# Minibinder variants against a bacterial peptidase A2 domain-containing protein

A methionine sits among acidic residues in a loop of the target, a bacterial peptidase A2 domain-containing protein. A 93-residue minibinder lays its second and third helices across this loop and the neighboring surface. The structures and binding effects described here may be plausible, but all are computed and none is measured.

Target sequence: MRLTLKDNLPFTHVKLKYLETEIEIPDVLIDTGSASTILAAHLVAEAGIEPEMSDILYTIRGVGGTEAVFSRRVDTLQVGPSTVSDFEIEVGGMDYGFEINGILGMDYMLQTGMIINLDELRLEFSERLRNQ

Starting binder: SEEELKRYKKEKKEALKKLNEQIEKIKELKKVNYPKKELAKRLRRVKQIFYTYFITTMLNMQKTGSPQEEVENLFEKYKKARKDFKKLFKRLQ

Backbone model:
Amino acid sequence: MRLTLKDNLPFTHVKLKYLETEIEIPDVLIDTGSASTILAAHLVAEAGIEPEMSDILYTIRGVGGTEAVFSRRVDTLQVGPSTVSDFEIEVGGMDYGFEINGILGMDYMLQTGMIINLDELRLEFSERLRNQ
Amino acid sequence: SEEELKRYKKEKKEALKKLNEQIEKIKELKKVNYPKKELAKRLRRVKQIFYTYFITTMLNMQKTGSPQEEVENLFEKYKKARKDFKKLFKRLQ
């Protein structure tokens, strides 16, 4: 699938399914420097992912310093032909002063065998991991 | 600590002031039939500011061991804001 460059950084779309609601989130940064996948709170709220009084909040270190997040397990997270079921995301404000709706991290990349082809500006996924 | 509590209260007041200013701007733009796509985009930005504020505030309350009543009050404000966003987005359709 094709990836998009913005300011020489790679971006993609993700499709998220939570409790039978599906949303699409554009402008998700592909970031091998992030251990986890983080999505913008105001966007995932459209799928019904919202803070709850029982949620444990914590900080992560990222672009622009530390950020408060909570975790949520979603039914599926899809990038192009690759879908991961029962996947844990982090949810934060992501208000960094530039337009970014999420960070696709190493947790997703390792589970899907993602290959980032910067020569052809496309994403590829391992057939072995994609069928598991 | 007293220093952390003072900083938290100041940041809270500033965030709420910015949020209210943006909401009033959207209401003003609606009165003059500003393009609905641009109003929706601005409303999404306001929603982002609100969720960032709420999540940060919730973290700070957990770290400082805030009384349960204060946490419940925060969630009541959250529920009201969520209803307001739903109404505003519906009116933009």
């Amino acid at each position: 699938m094709r990836l998009t460059l913005k300011d020489n950084l790679p971006f993609t779309h993700v499709k998220l399914k939570y409790l039978e609601t599906e949303i699409e989130i554009p402008d998700v940064l592909i970031d091998t420097g992030s251990a986890s996948t983080i999505l913008a709170a105001h966007l995932v709220a459209e799928a019904g992912i919202e803070p709850e009084m029982s949620d444990i909040l914590y900080t992560i270190r990222g672009v622009g310093g530390t950020e408060a997040v909570f975790s949520r397990r979603v039914d599926t997270l899809q990038v192009g032909p690759s879908t991961v079921s029962d996947f844990e995301i982090e949810v934060g404000g992501m208000d960094y002063g530039f337009e970014i709706n999420g960070i696709l991290g190493m947790d997703y990349m390792l589970q899907t065998g993602m290959i980032i082809n910067l020569d052809e500006l496309r994403l590829e996924f391992s057939e072995r991991l994609r069928n598991q | 600590s007293e220093e952390e509590l003072k900083r938290y209260k100041k940041e809270k007041k500033e965030a709420l002031k910015k949020l209210n200013e943006q909401i009033e701007k959207i209401k003003e733009l609606k009165k003059v039939n500003y393009p609905k796509k641009e109003l929706a985009k601005r409303l999404r930005r306001v929603k982002q500011i609100f969720y960032t504020y709420f999540i940060t505030t919730m973290l700070n309350m957990q770290k400082t061991g805030s009384p349960q009543e204060e946490v419940e009050n925060l969630f009541e404000k959250y529920k009201k804001a969520r209803k307001d966003f739903k109404k505003l987005f519906k009116r933009l359709q």

Every mutation is in the binder. Each variant is built on and compared with the baseline, the best design so far.

## p.Gln48Asp/p.Leu59Ile

After p.Gln48Asp/p.Leu59Ile, the binder is predicted to hold the target far more loosely than the starting baseline does. Binder Gln48 hydrogen-bonds to the backbone of target Gly93 and Met94. Aspartate loses both bonds and sits against target Asp95, where like charges probably repel. Binder Ile59 keeps leucine's partners, so suspicion falls on position 48, though neither mutation is isolated.

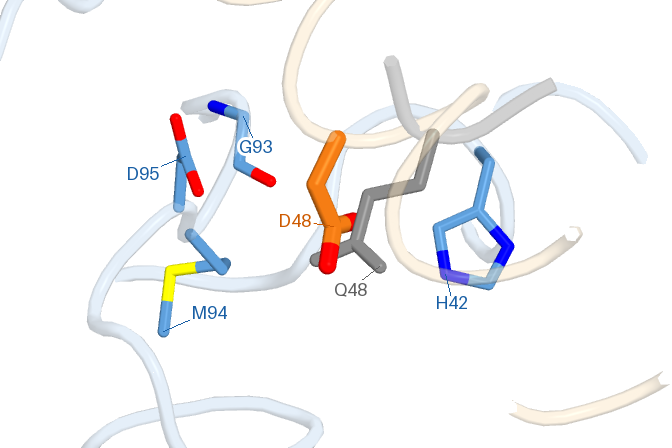
p.Gln48Asp, with the old side chain gray, the new one orange, and target His42, Gly93, Met94 and Asp95 blue. In every panel, a dashed line is a polar contact in that particular model; the description keeps to bonds found in a majority of the models.

## p.Gln48Ile/p.Tyr51Trp

Compared with the baseline, p.Gln48Ile/p.Tyr51Trp is predicted to reduce affinity. Binder Ile48 still touches target His42, but its side chain cannot make glutamine's hydrogen bonds. The larger ring at binder position 51 leaves target His42 and Ala45 for Val91, Gly92 and Gly93. Either change could be responsible.

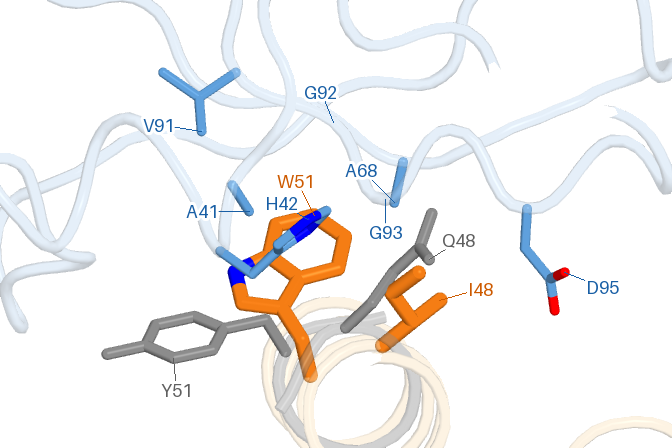
p.Gln48Ile/p.Tyr51Trp with target Ala41, His42, Val91, Gly92, Gly93 and Asp95.

## p.Lys47Asp/p.Leu59Arg

Once p.Lys47Asp/p.Leu59Arg is introduced, the modelled interaction weakens sharply. Binder Asp47 only grazes target His42 and loses lysine's hydrogen bond to that residue's backbone. Binder Arg59 bonds to the backbone of target Leu57 but leaves Ala68. An acid near target Glu46 and a charge on a hydrophobic patch may both be costly.

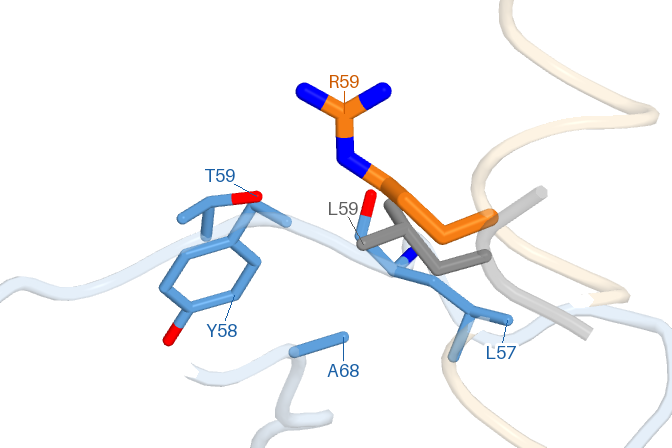
p.Leu59Arg with target Leu57, Tyr58, Thr59 and Ala68.

## p.Ile49Lys

The p.Ile49Lys mutation is expected to make a tighter binder than the baseline. Isoleucine at this second-helix position scarcely reaches target Asp95, whereas lysine forms a salt bridge with it. A long, positive side chain apparently suits this acidic loop residue. The variant becomes the baseline.

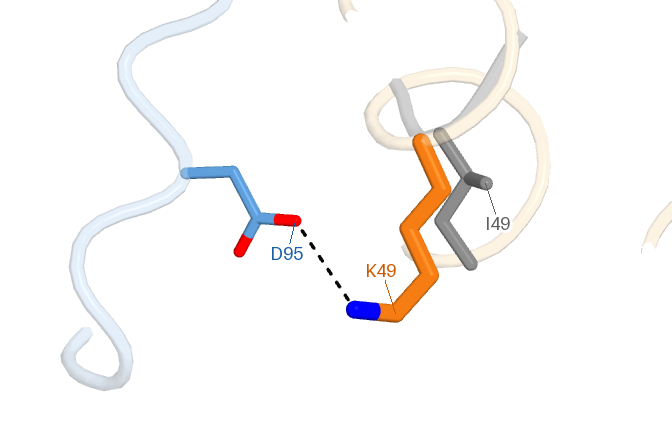
p.Ile49Lys with target Asp95.

## p.Lys47Gln/p.Arg82Lys

In simulations of the complex, the p.Lys47Gln/p.Arg82Lys variant binds about as favorably as the baseline. Binder Gln47 stays against target His42 but gives up the backbone hydrogen bond and a salt bridge to target Glu46. Binder Arg44 picks up that glutamate, perhaps compensating, while Lys82 keeps the bridge to target Glu50. Neither mutation is retained.

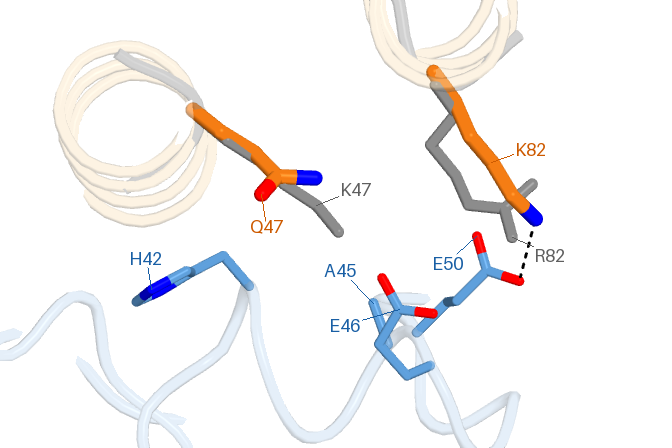
p.Lys47Gln/p.Arg82Lys with target His42, Ala45, Glu46 and Glu50.

## p.Lys47Met/p.Ile55Leu

After p.Lys47Met/p.Ile55Leu, the modelled binder grips the target more tightly than the baseline does. Binder Leu55 keeps isoleucine's contacts with target Ala68 and Gly92 and adds Leu57 and Phe70. Branching farther from the backbone may fit this hydrophobic patch better. Binder Met47 rests on target His42 without lysine's polar bonds. Credit cannot be divided, and both mutations join Lys49 in the new baseline.

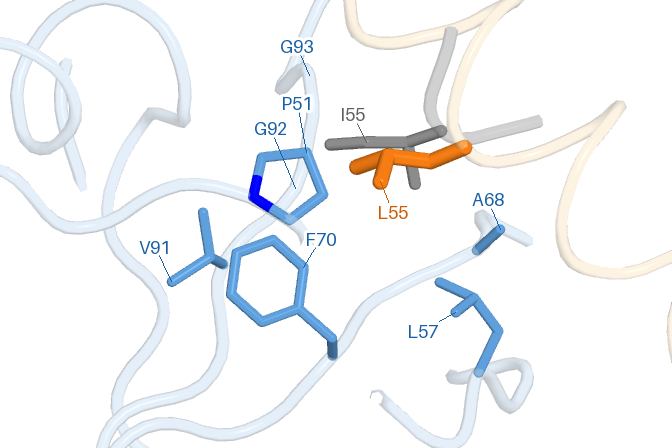
p.Ile55Leu with target Leu57, Ala68, Phe70 and Gly92.

## p.Met58Gln

Relative to the baseline, p.Met58Gln is predicted to reduce affinity greatly. Binder Met58, in the second helix, lies against target Met53, Asp55 and Leu57. Glutamine keeps only the last of these and adds a hydrogen bond to the backbone of target Glu52. That bond seems a poor exchange for nonpolar packing along the loop.

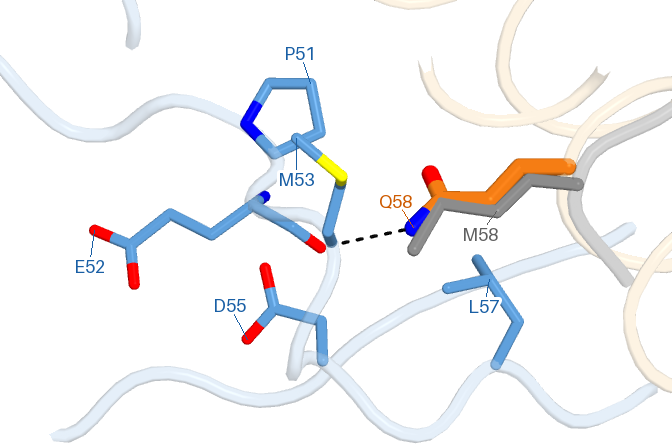
p.Met58Gln with target Glu52, Met53, Asp55 and Leu57.

## p.Arg82Lys/p.Lys87Glu

With p.Arg82Lys/p.Lys87Glu in place, the computed interaction persists essentially unaltered. In the third helix, binder Arg82 bridges target Glu46 and Glu50. Lysine pairs with Glu50 alone, which appears sufficient. Binder position 87 has no lasting target contact with either charge. The baseline stands.

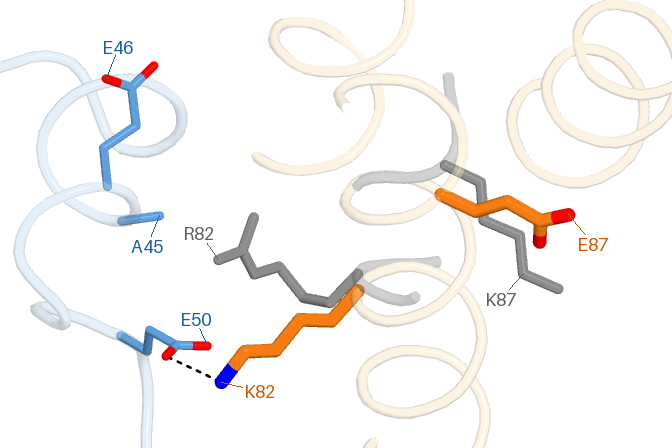
p.Arg82Lys/p.Lys87Glu with target Ala45, Glu46 and Glu50.

## p.Thr52Ser

By prediction, p.Thr52Ser leaves the binder neither tighter nor looser than the baseline. Binder Thr52 only brushes the target loop from Gly93 to Asp95, and serine is similarly peripheral. Threonine's methyl group seems to contribute little, and the mutation is not kept.

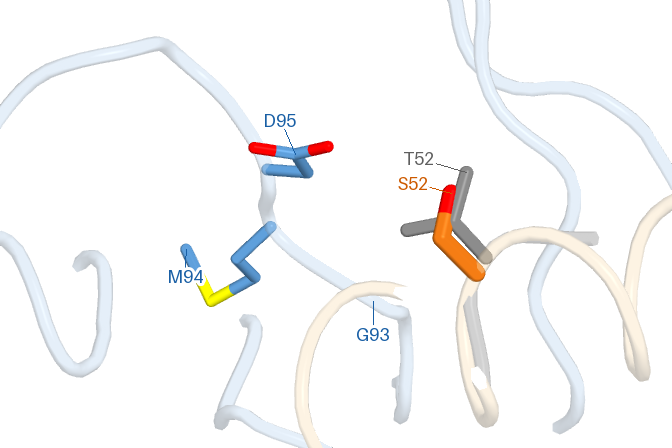
p.Thr52Ser with target Gly93, Met94 and Asp95.

## p.Gln48Lys

In the simulated complex, the p.Gln48Lys variant binds about as well as the baseline. Lysine preserves glutamine's contact with target His42 and its bond to the Met94 backbone. It also touches target Asp95 and bonds to the backbone of target Ile100, with no evident net benefit. A long hydrogen-bond donor may be what matters here. The baseline keeps Gln48.

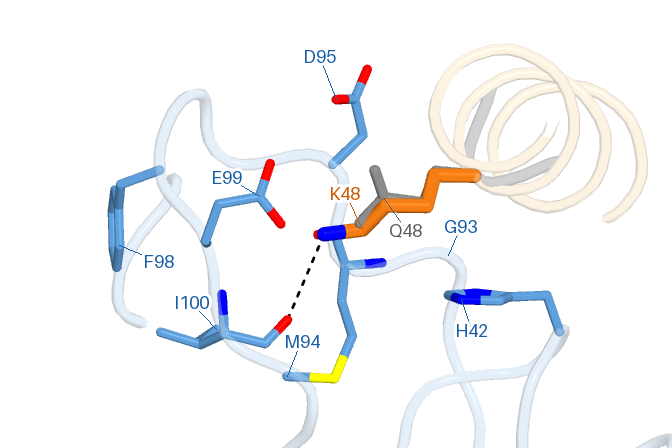
p.Gln48Lys with target His42, Met94, Asp95 and Ile100.

## p.Thr52Val

After p.Thr52Val, the binder is expected to hold the target more loosely than the baseline does. Valine replaces a hydroxyl with a methyl and settles against target Gly93. Elsewhere, binder Arg44 loses its bond to target Asn101, and binder Arg82 its bridge to target Glu46. Since serine is tolerated, a polar group may be preferable beside this loop.

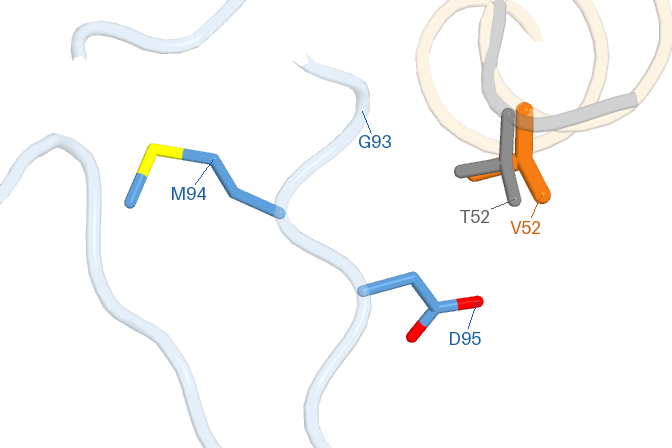
p.Thr52Val with target Gly93, Met94 and Asp95.

## p.Asn33Gly/p.Thr64Ile

Against the baseline, p.Asn33Gly/p.Thr64Ile is predicted to lower affinity. Binder position 33 lies in a loop and position 64 in the second helix, and neither steadily touches the target before or after. Direct contacts do not explain the result. Glycine might make the binder's loop more flexible, but that is conjecture.

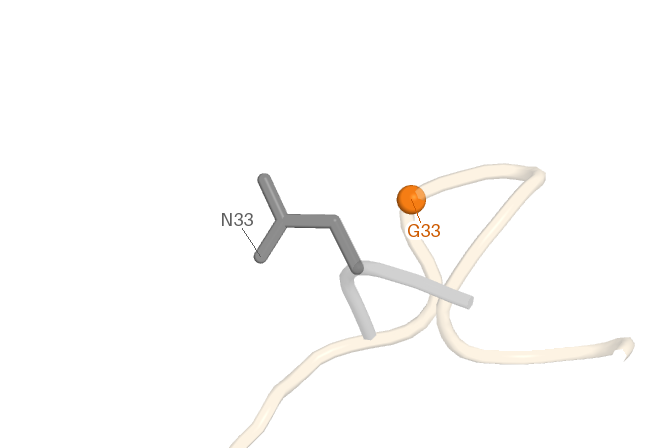
p.Asn33Gly, with the old binder laid onto the new pose and no target residue near enough to draw.

## p.Asn33Gly/p.Tyr78Leu

Once p.Asn33Gly/p.Tyr78Leu is introduced, the predicted interaction weakens. Binder Tyr78, in the third helix, lies against target Glu50 and Pro51 and hydrogen-bonds to the glutamate. Leucine retains only the proline contact. Losing the ring and hydroxyl plausibly hurts, but binder Gly33, still away from the target, is shared with the previous variant and may contribute.

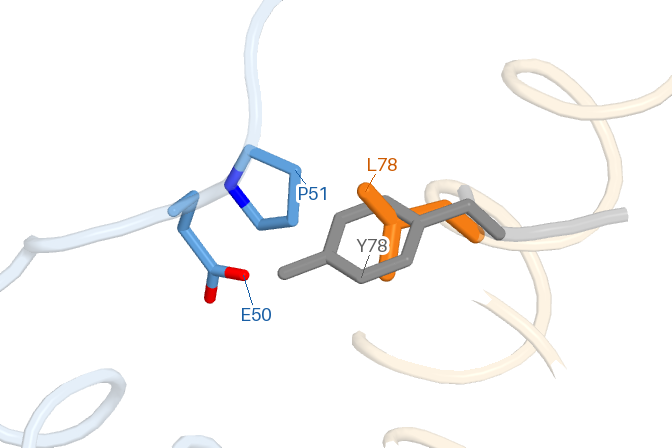
p.Tyr78Leu with target Glu50 and Pro51.

## p.Gln62Met

The p.Gln62Met mutation is expected to make binding neither tighter nor looser than the baseline's. Binder Gln62 hydrogen-bonds to the backbone of target Asp55 and Leu57. Methionine instead packs against target Ile56 and Leu57, so nonpolar contact may offset the lost bonds. The baseline keeps glutamine.

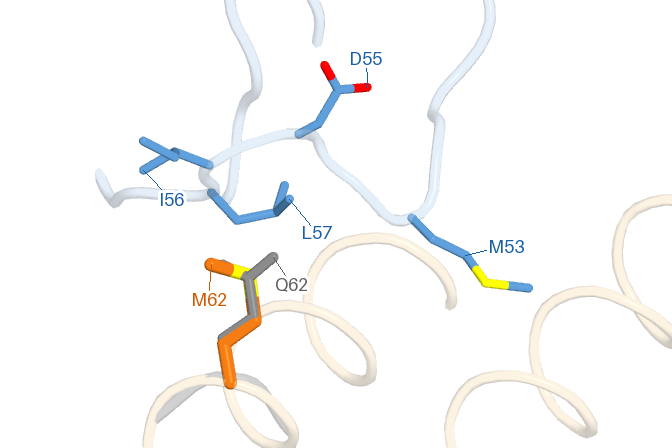
p.Gln62Met with target Met53, Asp55, Ile56 and Leu57.

## p.Thr64Ile/p.Arg82Lys

In simulations, the p.Thr64Ile/p.Arg82Lys variant binds roughly as favorably as the baseline, which stays unchanged. Binder Lys82 again keeps the bridge to target Glu50 and lacks the one to Glu46, while binder Ile64 remains off the interface. Its tolerance here suggests, without proving, that glycine accounts for the predicted loss with p.Asn33Gly/p.Thr64Ile.

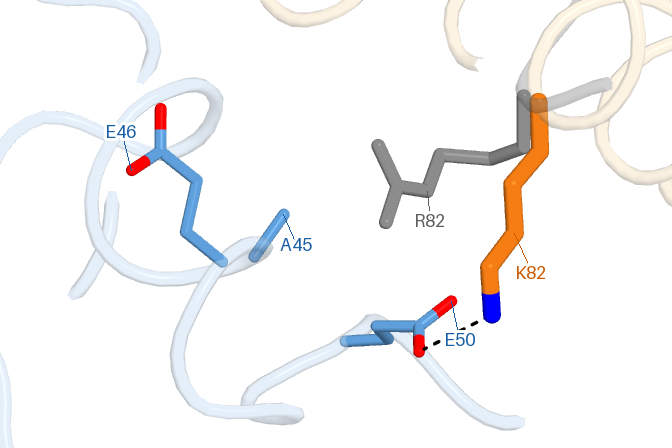
p.Arg82Lys with target Ala45, Glu46 and Glu50.

## p.Arg44Ser/p.Thr52Lys

After p.Arg44Ser/p.Thr52Lys, the modelled binder holds on about as tightly as the baseline does. Binder Ser44 gives up arginine's salt bridge to target Glu99 and hydrogen bond to Asn101. Binder Lys52 gains a bridge to target Asp95. The effects may cancel, or both may be small. Neither mutation is carried forward.

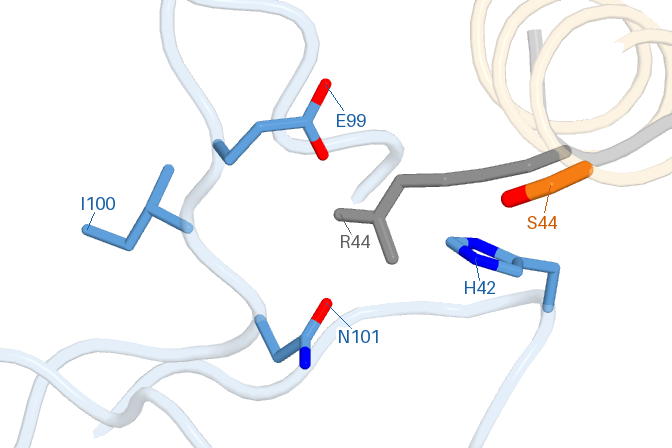
p.Arg44Ser with target His42, Glu99, Ile100 and Asn101.

## p.Met47Lys/p.Met58Gln

Compared with the baseline, p.Met47Lys/p.Met58Gln is predicted to reduce affinity. Binder Lys47 recovers its bond to the target His42 backbone and its bridge to Glu46. Binder Gln58 again trades packing against target Met53 and Asp55 for a backbone bond. The drop is milder than with p.Met58Gln alone, so lysine may partly compensate.

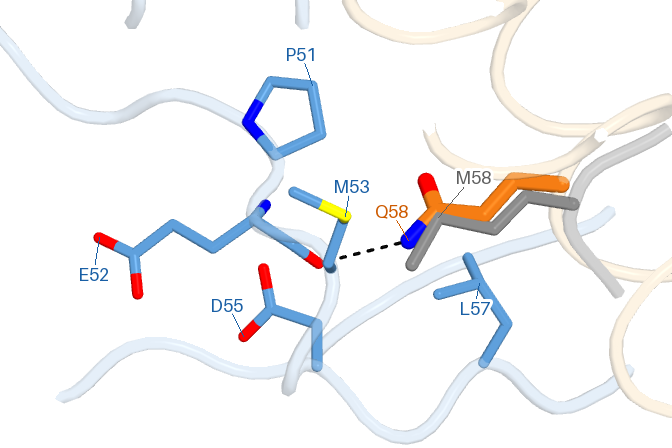
p.Met58Gln with target Pro51, Glu52, Met53, Asp55 and Leu57.

## p.Arg44Met

Once p.Arg44Met is introduced, the computed interaction remains about as strong as the baseline's. Methionine loses arginine's links to target Glu99 and Asn101 and merely skims His42. Together with the serine variant, this suggests those links are dispensable, perhaps because water competes for them. The baseline keeps Arg44.

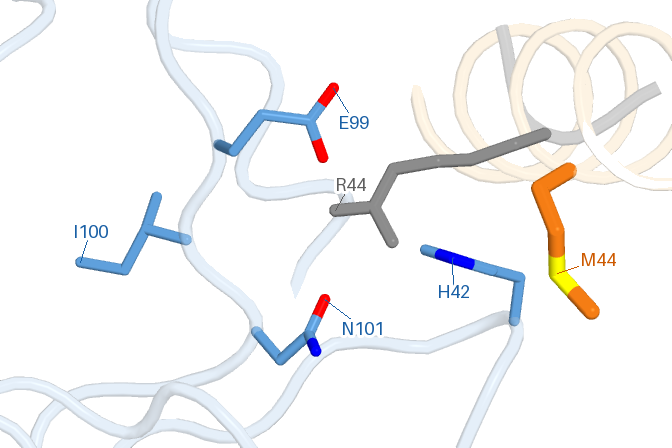
p.Arg44Met with target His42, Glu99, Ile100 and Asn101.

## p.Leu59Tyr

By prediction, p.Leu59Tyr gives neither a tighter nor a looser binder than the baseline. Tyrosine keeps leucine's contacts with target Leu57, Tyr58 and Ala68 and extends to target Thr59. This surface apparently has room for a ring without rewarding it, and the mutation is not kept.

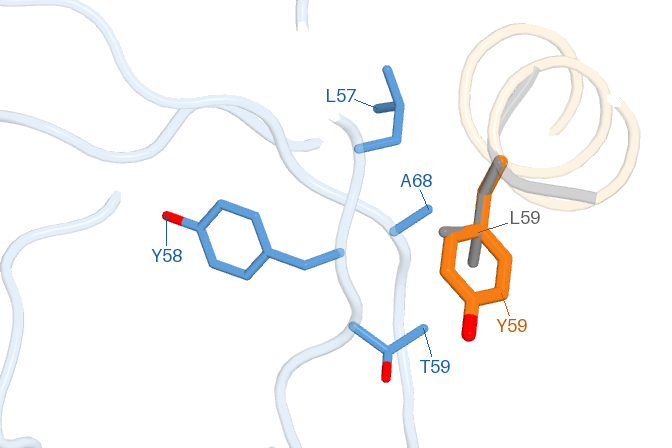
p.Leu59Tyr with target Leu57, Tyr58, Thr59 and Ala68.

## p.Lys47Met/p.Ile49Lys/p.Ile55Leu

The best design overall carries these three mutations. It is predicted to bind far better than the start, and its interface is modelled with confidence.

Final binder: SEEELKRYKKEKKEALKKLNEQIEKIKELKKVNYPKKELAKRLRRVMQKFYTYFLTTMLNMQKTGSPQEEVENLFEKYKKARKDFKKLFKRLQ

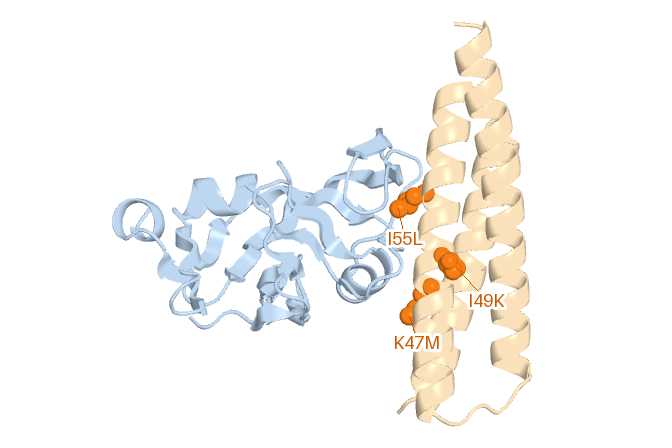
The whole final complex, with the target pale blue, the binder pale orange, and side chains that differ from the start as orange spheres.

## What this target wants from a binder

The predictions favor a hydrophobic center on the second helix. Binder Met58 covers target Met53 and Leu57, and has the clearest support from a single mutation. Binder Leu55 reaches target Leu57 and Phe70, although its benefit is seen only together with Met47. Leucine or tyrosine serves at binder position 59. Binder Tyr51, Phe54, Val71, Glu72 and Phe75 add packing, but none is varied alone.

Around that center, the predictions favor positive charges and hydrogen-bond donors: lysine at binder position 49 for target Asp95, glutamine or lysine at 48 for the target Met94 backbone, and arginine or lysine at 82 for target Glu50, probably helped by binder Tyr78. Binder position 52 appears to prefer a polar side chain, while 44 and 62 both accept methionine.

The predictions disfavor glutamine at binder position 58 and valine at 52. Paired mutations also cast doubt, less conclusively, on binder Gly33, Asp47, Asp48, Ile48, Trp51, Ile59, Arg59 and Leu78.